The binding site on Endonuclease I from Gammaproteobacteria posed a problem of mixed chemistry. Aromatic and aliphatic side chains lay between a lysine-bearing loop and a basic helix, so a binder had to cover nonpolar surface while accommodating the polar and charged groups around it.

Target sequence: MTSKTRNRLLAILIAVTTTSCNAEKGQTRLKEYMEVFPYFWGEVYARGGETLYCGRKFGANKGKGINIEHVFPMAWAMKAEGCSSRKQCRRSSSRFNRIEADLHNLYPSRSHINEARGAMPYGMVDGERRRFGPCDFEVNERKRRVEPRPASRGNIARAMFYMHETYGLKIFKRQGKLLKRWNLEDPPDREEQRRNERIEKIQGTRNRFIDAPDAAEKLAF

Starting minibinder, 66 residues: MTKEEKEITIKINKMIIKLYKFLIKMFKKMGKELPEHTTVTMGFILEEILEYFIKELEEDIKELRK

This is the structural model for those sequences.
């Protein structure tokens, strides 16, 4: 092997290594969504928790009707990736799989509320408040808008900001403005900070908008 | 795919969905009868996996009906 050939192979190796480090934004430890399930239920919420939209407390035995909500909808991530279906995204895009599996975007939810929200944008909803019993969650299907309870709004905002900044996922100007307001009105509490620590131990990333909520003021939408 | 092949695939997918929903019921029942923390957590993980595949099969049916 000639010295020039060895030097070219070495330069190629260095370039590939440097490019890979700079190009891989976001979490890379969870390769696909199914890897999430033991970490989400066995570690992040191993001792139970509280559902995002309804505030329903659950213990280590979560019982019926609680599943996993993607705060930033995967329907939007799917369109951003240019996929024709969720299944095709999972088969063709390692980036989509890392987005789908990012624990910072995942919260426990009552199954009925998760289904009712679908991929609708967050907003403020006038009108009926009692569609879901004691759960303070309003849906307007015609305007395609959901209004979560005040106590969840900061968690939602910071998850949305993280997904936007980390993966370049777009947030519309009106929603971005509302989410900045929610971030100010509902600052991080101790449980959200502990959740951030647990997720860092699992996937190696933090949501910096929990550590420094004021950083969200610099986001452009 | 022919129209007949699509219809057979839909029927098979619906049968698999029924099987997975039955297994979810069994895991929920097992979690109630064997409430050890590890057994309950494994049950939740298996339910999530089955619901993941049910949703994929439902998407496949939806695509075949276009």
């Amino acid at each position: 092997m000639t010295s020039k050939t060895r030097n070219r192979l070495l330069a190629i190796l260095i370039a590939v290594t440097t490019t890979s480090c700079n190009a891989e934004k976001g979490q890379t430890r969870l390769k696909e969504y199914m890897e999430v399930f033991p970490y989400f239920w066995g570690e992040v919420y191993a001792r139970g928790g509280e559902t995002l939209y309804c505030g329903r407390k659950f213990g280590a035995n979560k019982g019926k009707g609680i599943n996993i909500e993607h705060v930033f909808p995967m329907a939007w991530a799917m369109k951003a990736e240019g996929c024709s279906s969720r299944k095709q995204c999972r088969r063709s895009s390692s980036r989509f799989n890392r987005i789908e599996a990012d624990l910072h975007n995942l919260y426990p939810s009552r199954s009925h509320i998760n289904e009712a929200r679908g991929a609708m944008p967050y907003g403020m909803v006038d009108g009926e408040r009692r569609r879901f019993g004691p759960c303070d969650f309003e849906v307007n299907e015609r305007k395609r808008r959901v209004e979560p309870r005040p106590a969840s709004r900061g968690n939602i905002a910071r998850a949305m900001f993280y997904m936007h900044e980390t993966y370049g996922l777009k947030i519309f100007k009106r929603q971005g403005k509302l989410l900045k307001r929610w971030n100010l009105e509902d600052p991080p509490d101790r449980e959200e900070q502990r959740r951030n620590e647990r997720i860092e131990k699992i996937q190696g990333t933090r949501n910096r908008f929990i550590d420094a909520p004021d950083a969200a003021e610099k986001l452009a939408f | 795919m022919t129209k007949e092949e699509k219809e057979i695939t839909i029927k098979i997918n619906k049968m698999i969905i029924k099987l997975y929903k039955f297994l979810i019921k069994m895991f929920k029942k097992m979690g109630k009868e064997l409430p050890e923390h590890t057994t309950v957590t494994m049950g939740f993980i298996l339910e999530e996996i089955l619901e993941y595949f049910i949703k994929e099969l439902e998407e496949d049916i939806k695509e075949l009906r276009k």

All structures and binding outcomes described here were computed from models of the complex, and none was measured. Each mutant carried substitutions in the binder and was compared with the current lead, initially the starting design.

## Mutant 1: Glu48Ile + Glu56Asp

Against the target, Glu48Ile + Glu56Asp was predicted to perform far worse than the current lead. On the binder's second helix, Glu48 had rested against target Phe37 and Ile68, and Glu56 had formed a salt bridge with target Arg90. The mutant could not be placed reliably. A branched nonpolar residue at 48 or a shorter acid at 56 could have been responsible, but their effects were not separated.

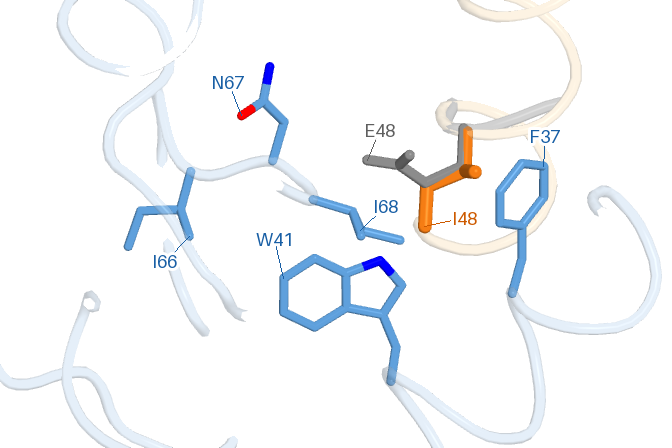
Glu48Ile overlaid on the earlier pose, with the old side chain gray, the new one orange and target residues, including Phe37, Trp41 and Ile68, blue. Each close-up shows one of several predicted models, with close polar atoms joined by dashes; only those that persist from model to model count as bonds in the text.

## Mutant 2: Tyr52Glu

Predicted binding strength for Tyr52Glu was lower than for the current lead. Binder Tyr52, in the second helix, had contacted target Tyr33, Phe37 and Arg90 and hydrogen-bonded to that arginine. No dependable pose emerged with glutamate, suggesting that an acid near the arginine could not replace an aromatic ring.

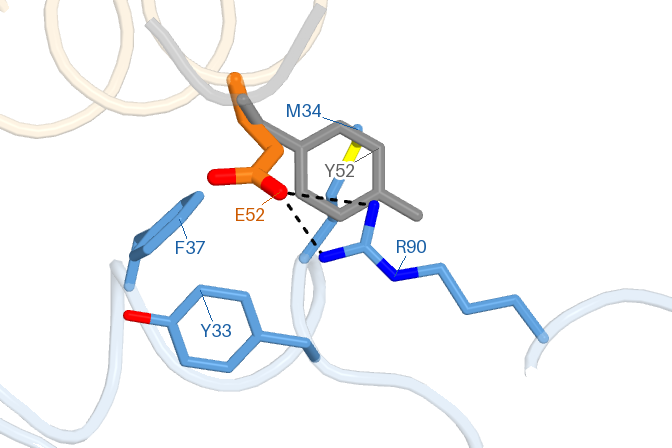
Tyr52Glu beside target Tyr33, Met34, Phe37 and Arg90.

## Mutant 3: Phe44Tyr

With Phe44Tyr, the complex was predicted to form less readily. Binder Phe44, also in the second helix, had lain against Asn61 and Lys62 of the target loop, whereas the mutant's placement was uncertain. The added hydroxyl may have been hard to accommodate on an already bulky ring.

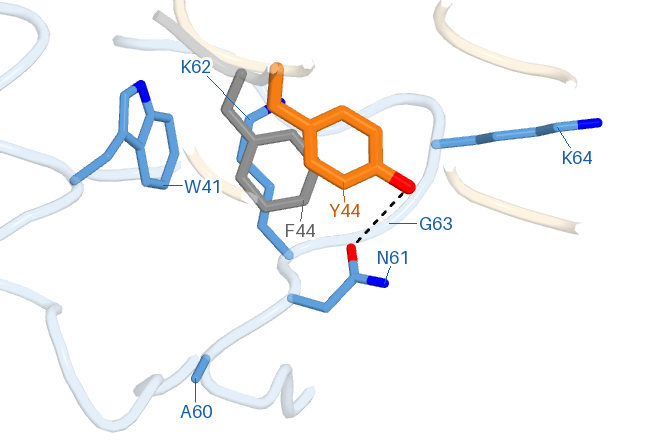
Phe44Tyr with target Trp41 and the loop from Ala60 to Lys64.

## Mutant 4: Asp60Gln

The Asp60Gln mutant showed poorer computed binding. Binder Asp60, near the end of the second helix, had paired with target Lys87. A neutral amide cannot form that salt bridge, which plausibly explained the decline, although the mutant's pose was too uncertain to inspect.

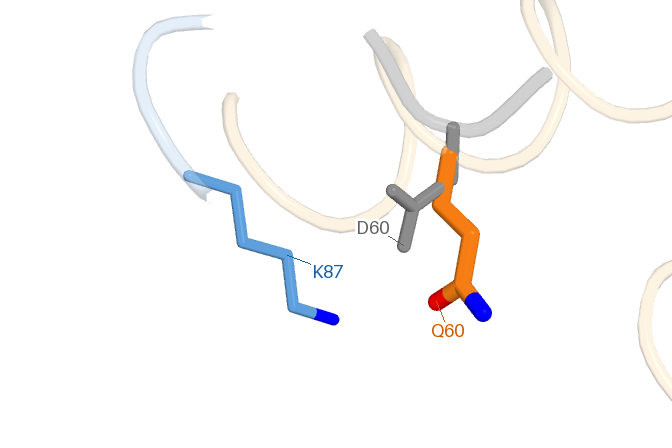
Asp60Gln beside target Lys87.

## Mutant 5: Glu48Arg

If tested, Glu48Arg was expected to come out far behind the current lead. The binder's glutamate had contacted target Phe37 and Ile68, but arginine yielded no trustworthy arrangement. Its long, positively charged side chain probably suited this largely nonpolar patch poorly.

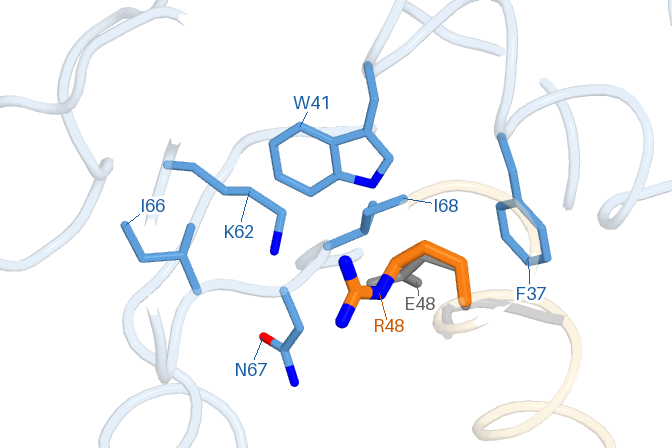
Glu48Arg overlaid on the earlier pose, near target Phe37, Trp41, Lys62 and Ile68.

## Mutant 6: Glu48Gln

Glu48Gln was predicted to perform better against the target than the current lead. Glutamine kept the contact with target Phe37, exchanged target Ile68 for Trp41 and hydrogen-bonded to the backbone of target Ile66. Binder Ile45 also reached target Trp41, while binder His37, Phe44 and Ile49 lost contacts with target Ala46, Asn61 and Met34, respectively.

Glutamine has nearly the shape of glutamate, but it can donate hydrogen bonds and costs less to remove from water, which likely suited these aromatic surroundings. The substitution was carried forward.

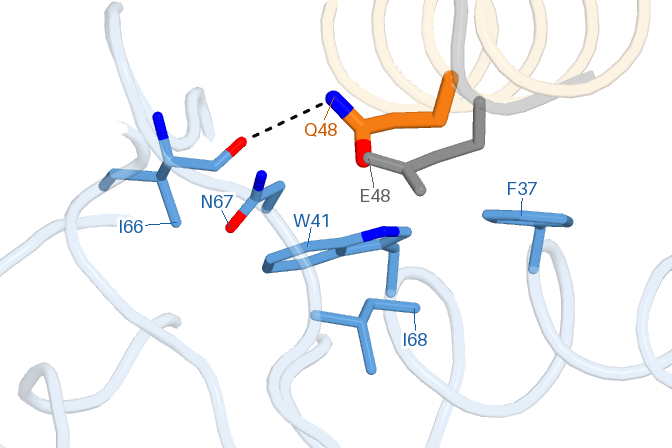
Glu48Gln among target Phe37, Trp41, Ile66, Asn67 and Ile68.

## Mutant 7: Thr41Ile

Modelled binding strength for Thr41Ile seemed level with the current lead. In the binder's second helix, a hydrogen bond from Thr41 to the backbone of target Ala60 gave way to nonpolar contact with the same residue. The exchange appeared roughly even, and threonine was retained.

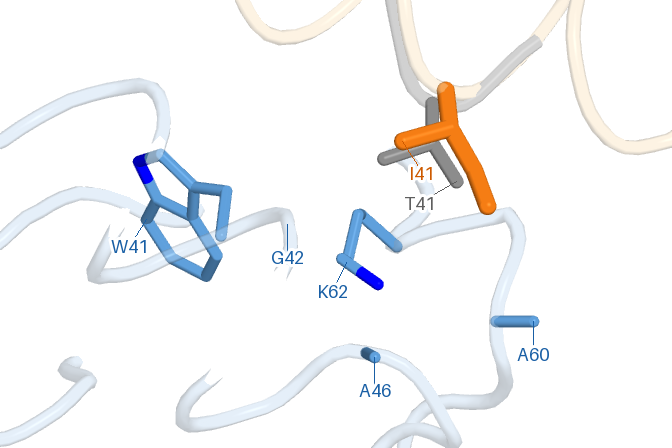
Thr41Ile near target Trp41, Gly42, Ala46 and Ala60.

## Mutant 8: Phe44Asn

Upon Phe44Asn substitution, the complex was predicted to form far more readily. Asparagine preserved the ring's contacts with target Trp41 and Lys62 and added hydrogen bonds to the backbone of target Ala60 and Lys62. Binder Glu47 gained a salt bridge to target Lys62, and binder Val40 and Gln48 reached target Ala60 and Ile68, respectively. Binder Ile45 left target Trp41, and binder Gln48 lost its backbone hydrogen bond.

The small amide apparently satisfied loop backbone groups that a phenyl ring could only cover. This mutant became the current lead.

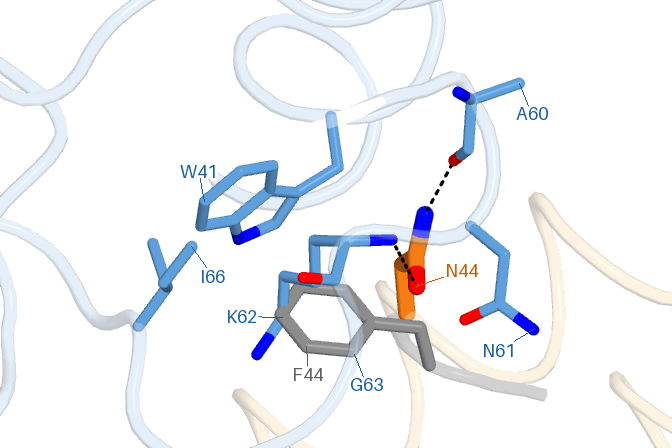
Phe44Asn with target Trp41, Ala60, Asn61 and Lys62.

## Mutant 9: Asn44Leu

The Asn44Leu mutant showed much poorer predicted binding. Leucine still touched target Trp41 and Lys62, but the hydrogen bonds from position 44 disappeared, as did the salt bridge from binder Glu47 and some packing by binder Val40 and Gln48. New contacts from binder His37 and Thr41 did not compensate. Because leucine is close to asparagine in size, the comparison pointed to hydrogen bonding as the main advantage of asparagine, which was kept.

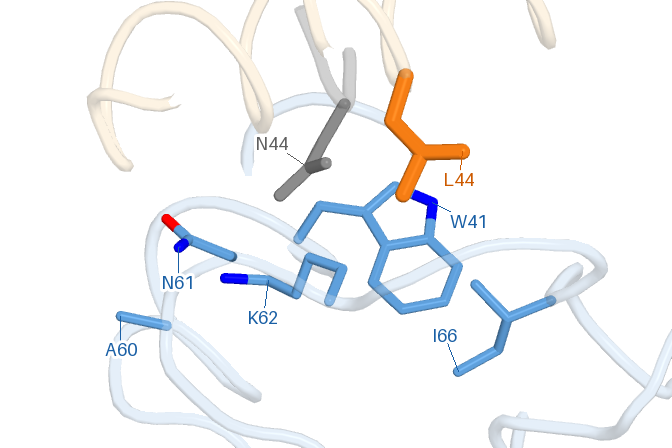
Asn44Leu with target Trp41, Ala60, Asn61 and Lys62.

## Mutant 10: Asp60Gln

In this newer background, Asp60Gln was expected to come out behind the current lead. The salt bridge to target Lys87 was lost, and glutamine found no lasting partner. Agreement with mutant 4 supported a role for negative charge at this end of the helix.

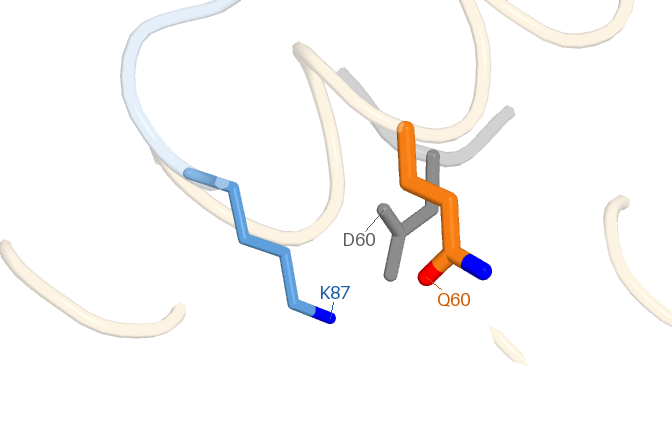
Asp60Gln and target Lys87.

## Mutant 11: Lys28Glu + Thr41Val

Against the target, Lys28Glu + Thr41Val was predicted to outperform the current lead. Binder residue 28, in the first helix, contacted target Lys64 both before and after, so the charge reversal may have relieved repulsion, although no salt bridge was seen. Binder Thr41 had only grazed target Trp41 and Gly42, and valine extended this light contact to target Ala46 and Ala60. Neither substitution was examined alone, and both were carried forward.

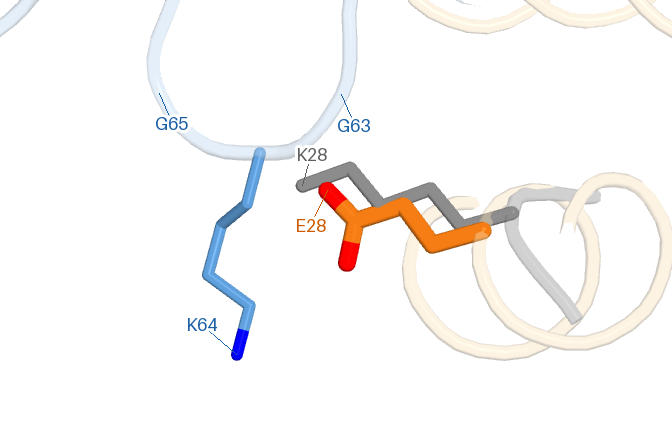
Lys28Glu beside target Gly63, Lys64 and Gly65.

## Mutant 12: Glu5Gln

Computed binding strength for Glu5Gln was about level with the current lead. Neither side chain engaged the target persistently from this position early in the binder's first helix, and the substitution was not kept.

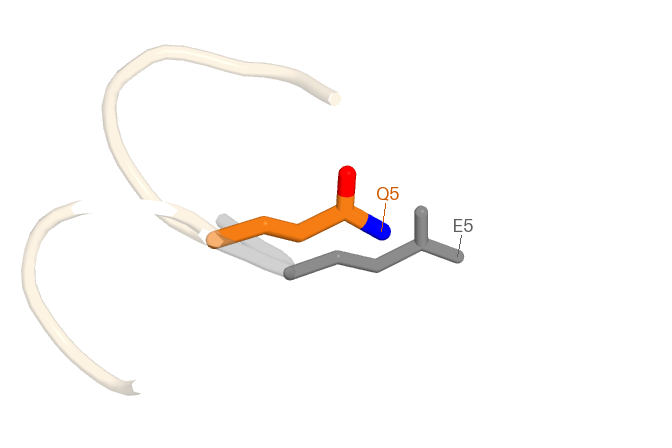
Glu5Gln, with no target residue close enough to be drawn.

## Mutant 13: Gln48Tyr + Tyr52Glu

With Gln48Tyr + Tyr52Glu, the complex was predicted to form far less readily. In the current lead, binder Gln48 lay against target Phe37, Trp41 and Ile68 and hydrogen-bonded to the tryptophan, while binder Tyr52 covered target Tyr33, Met34, Phe37 and Arg90. The mutant had no well-defined binding mode. Tyr52Glu had already been unfavorable alone, and a ring at 48 may have added crowding, though its share was not isolated.

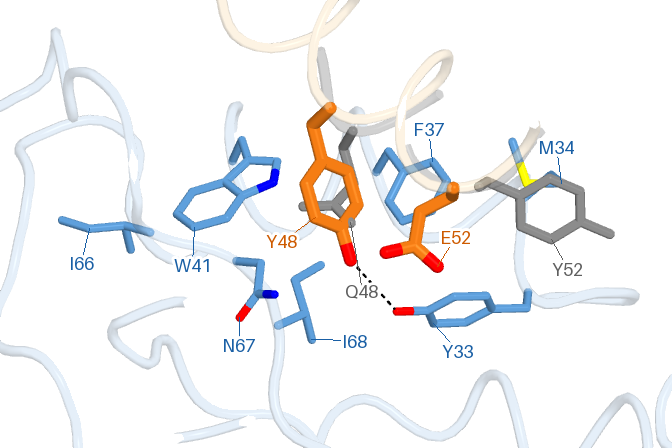
Gln48Tyr + Tyr52Glu near target Tyr33, Met34, Phe37, Trp41 and Ile68.

## Mutant 14: Ile49Pro

The Ile49Pro mutant showed far poorer modelled binding. Proline kept isoleucine's contact with target Phe37 and added target Met34, but the binder moved. Despite new hydrogen bonds elsewhere, binder Glu28 parted from target Lys64, and binder Val40 and Asn44 lost their interactions with target Ala60. Proline lacks the backbone amide hydrogen used within a helix, so it probably distorted the second helix.

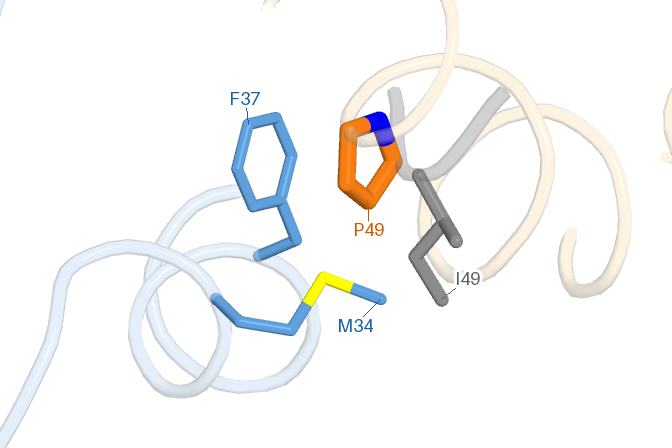
Ile49Pro beside target Met34 and Phe37.

## Mutant 15: Met15Glu

If tested, Met15Glu was expected to come out level with the current lead. This position in the binder's first helix made no sustained target contact with either side chain, which may explain why the added charge was tolerated. Methionine was retained.

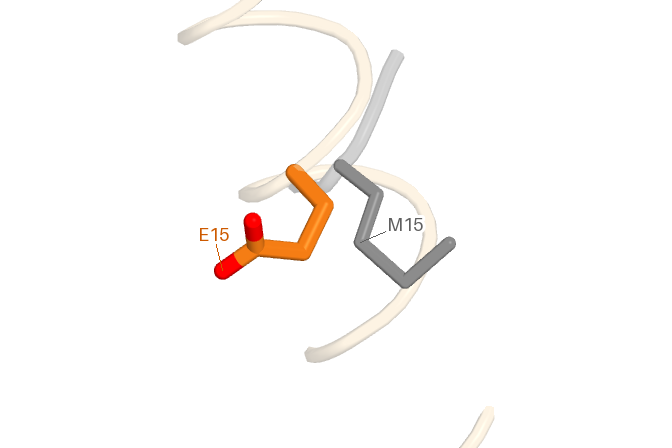
Met15Glu, with no target residue near enough to appear.

## Mutant 16: Tyr52Phe + Glu59Asp

Tyr52Phe + Glu59Asp was predicted to perform on par with the current lead. Phenylalanine maintained the packing against target Tyr33, Met34, Phe37 and Arg90. Farther along the second helix, binder Glu59 had merely brushed target Arg86 and Lys87, so little seemed to be lost when the shorter aspartate fell out of contact. Neither substitution was adopted.

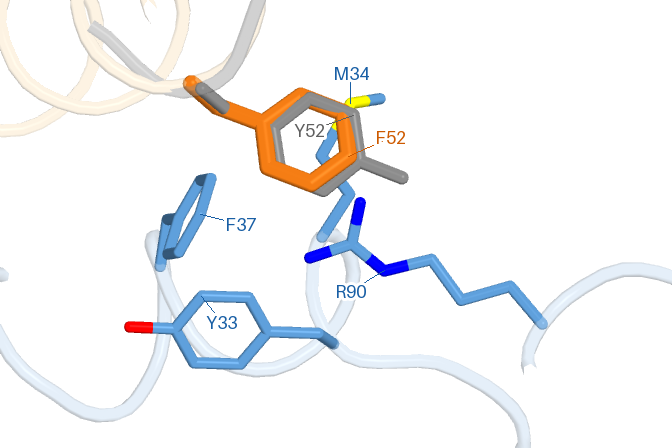
Tyr52Phe from the double mutant, with target Tyr33, Met34, Phe37 and Arg90.

## Mutant 17: Tyr52Phe

Predicted binding strength for Tyr52Phe alone seemed level with the current lead. Both rings contacted the same target residues, implying that the hydroxyl was dispensable in this background. Together with Tyr52Glu, this suggested that the ring was the useful feature. Tyrosine was retained.

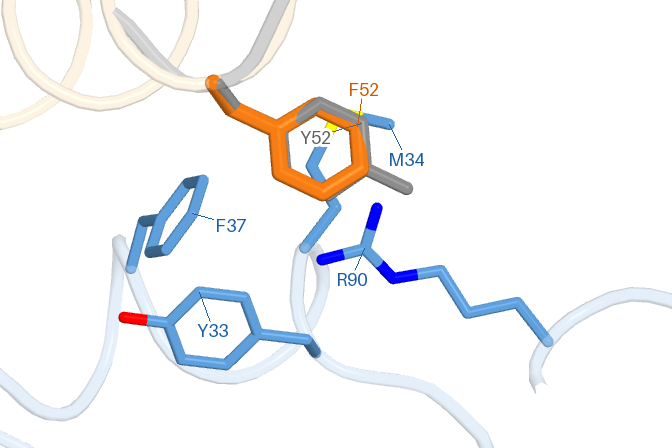
Tyr52Phe with target Tyr33, Met34, Phe37 and Arg90.

## Overall comparison

The best design carried Lys28Glu + Thr41Val + Phe44Asn + Glu48Gln. It was predicted to bind far better than the starting design, and its interface was modelled with confidence.

Final sequence: MTKEEKEITIKINKMIIKLYKFLIKMFEKMGKELPEHTTVVMGNILEQILEYFIKELEEDIKELRK

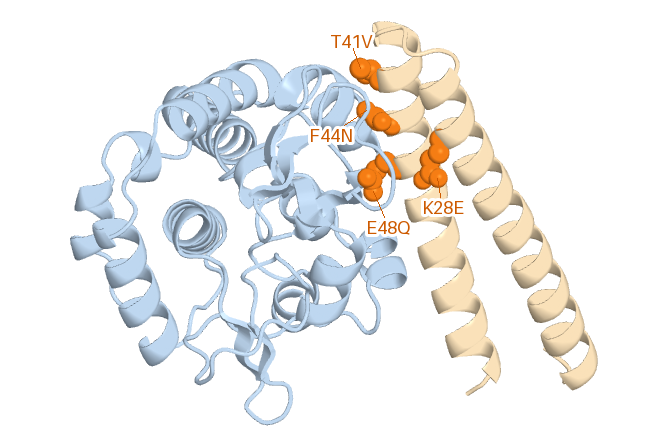
The whole final complex, with the target pale blue, the binder pale orange and side chains that differ from the start as orange spheres.

The predictions favored an interface carried mainly by the binder's second helix. Binder Ile45, Ile49, Tyr52 and Phe53 covered the nonpolar surface formed by target Tyr33, Met34, Phe37 and Pro38, with either tyrosine or phenylalanine serving at 52. Neutral amides were preferred where packing and hydrogen bonding were both available: asparagine at binder position 44, facing the backbone of target Ala60 and Lys62, and glutamine at 48, facing target Phe37, Trp41 and Ile68.

Around this core, binder Glu47, Glu56 and Asp60 paired with target Lys62, Arg90 and Lys87, respectively, although only Asp60 was varied alone. Glutamate at binder position 28 and valine at 41 were favored as a pair. In the binder, the predictions argued against aromatic or nonpolar residues at 44, charge and probably bulk at 48, an acid in place of the ring at 52, loss of the negative charge at 60, and proline within the binding helix.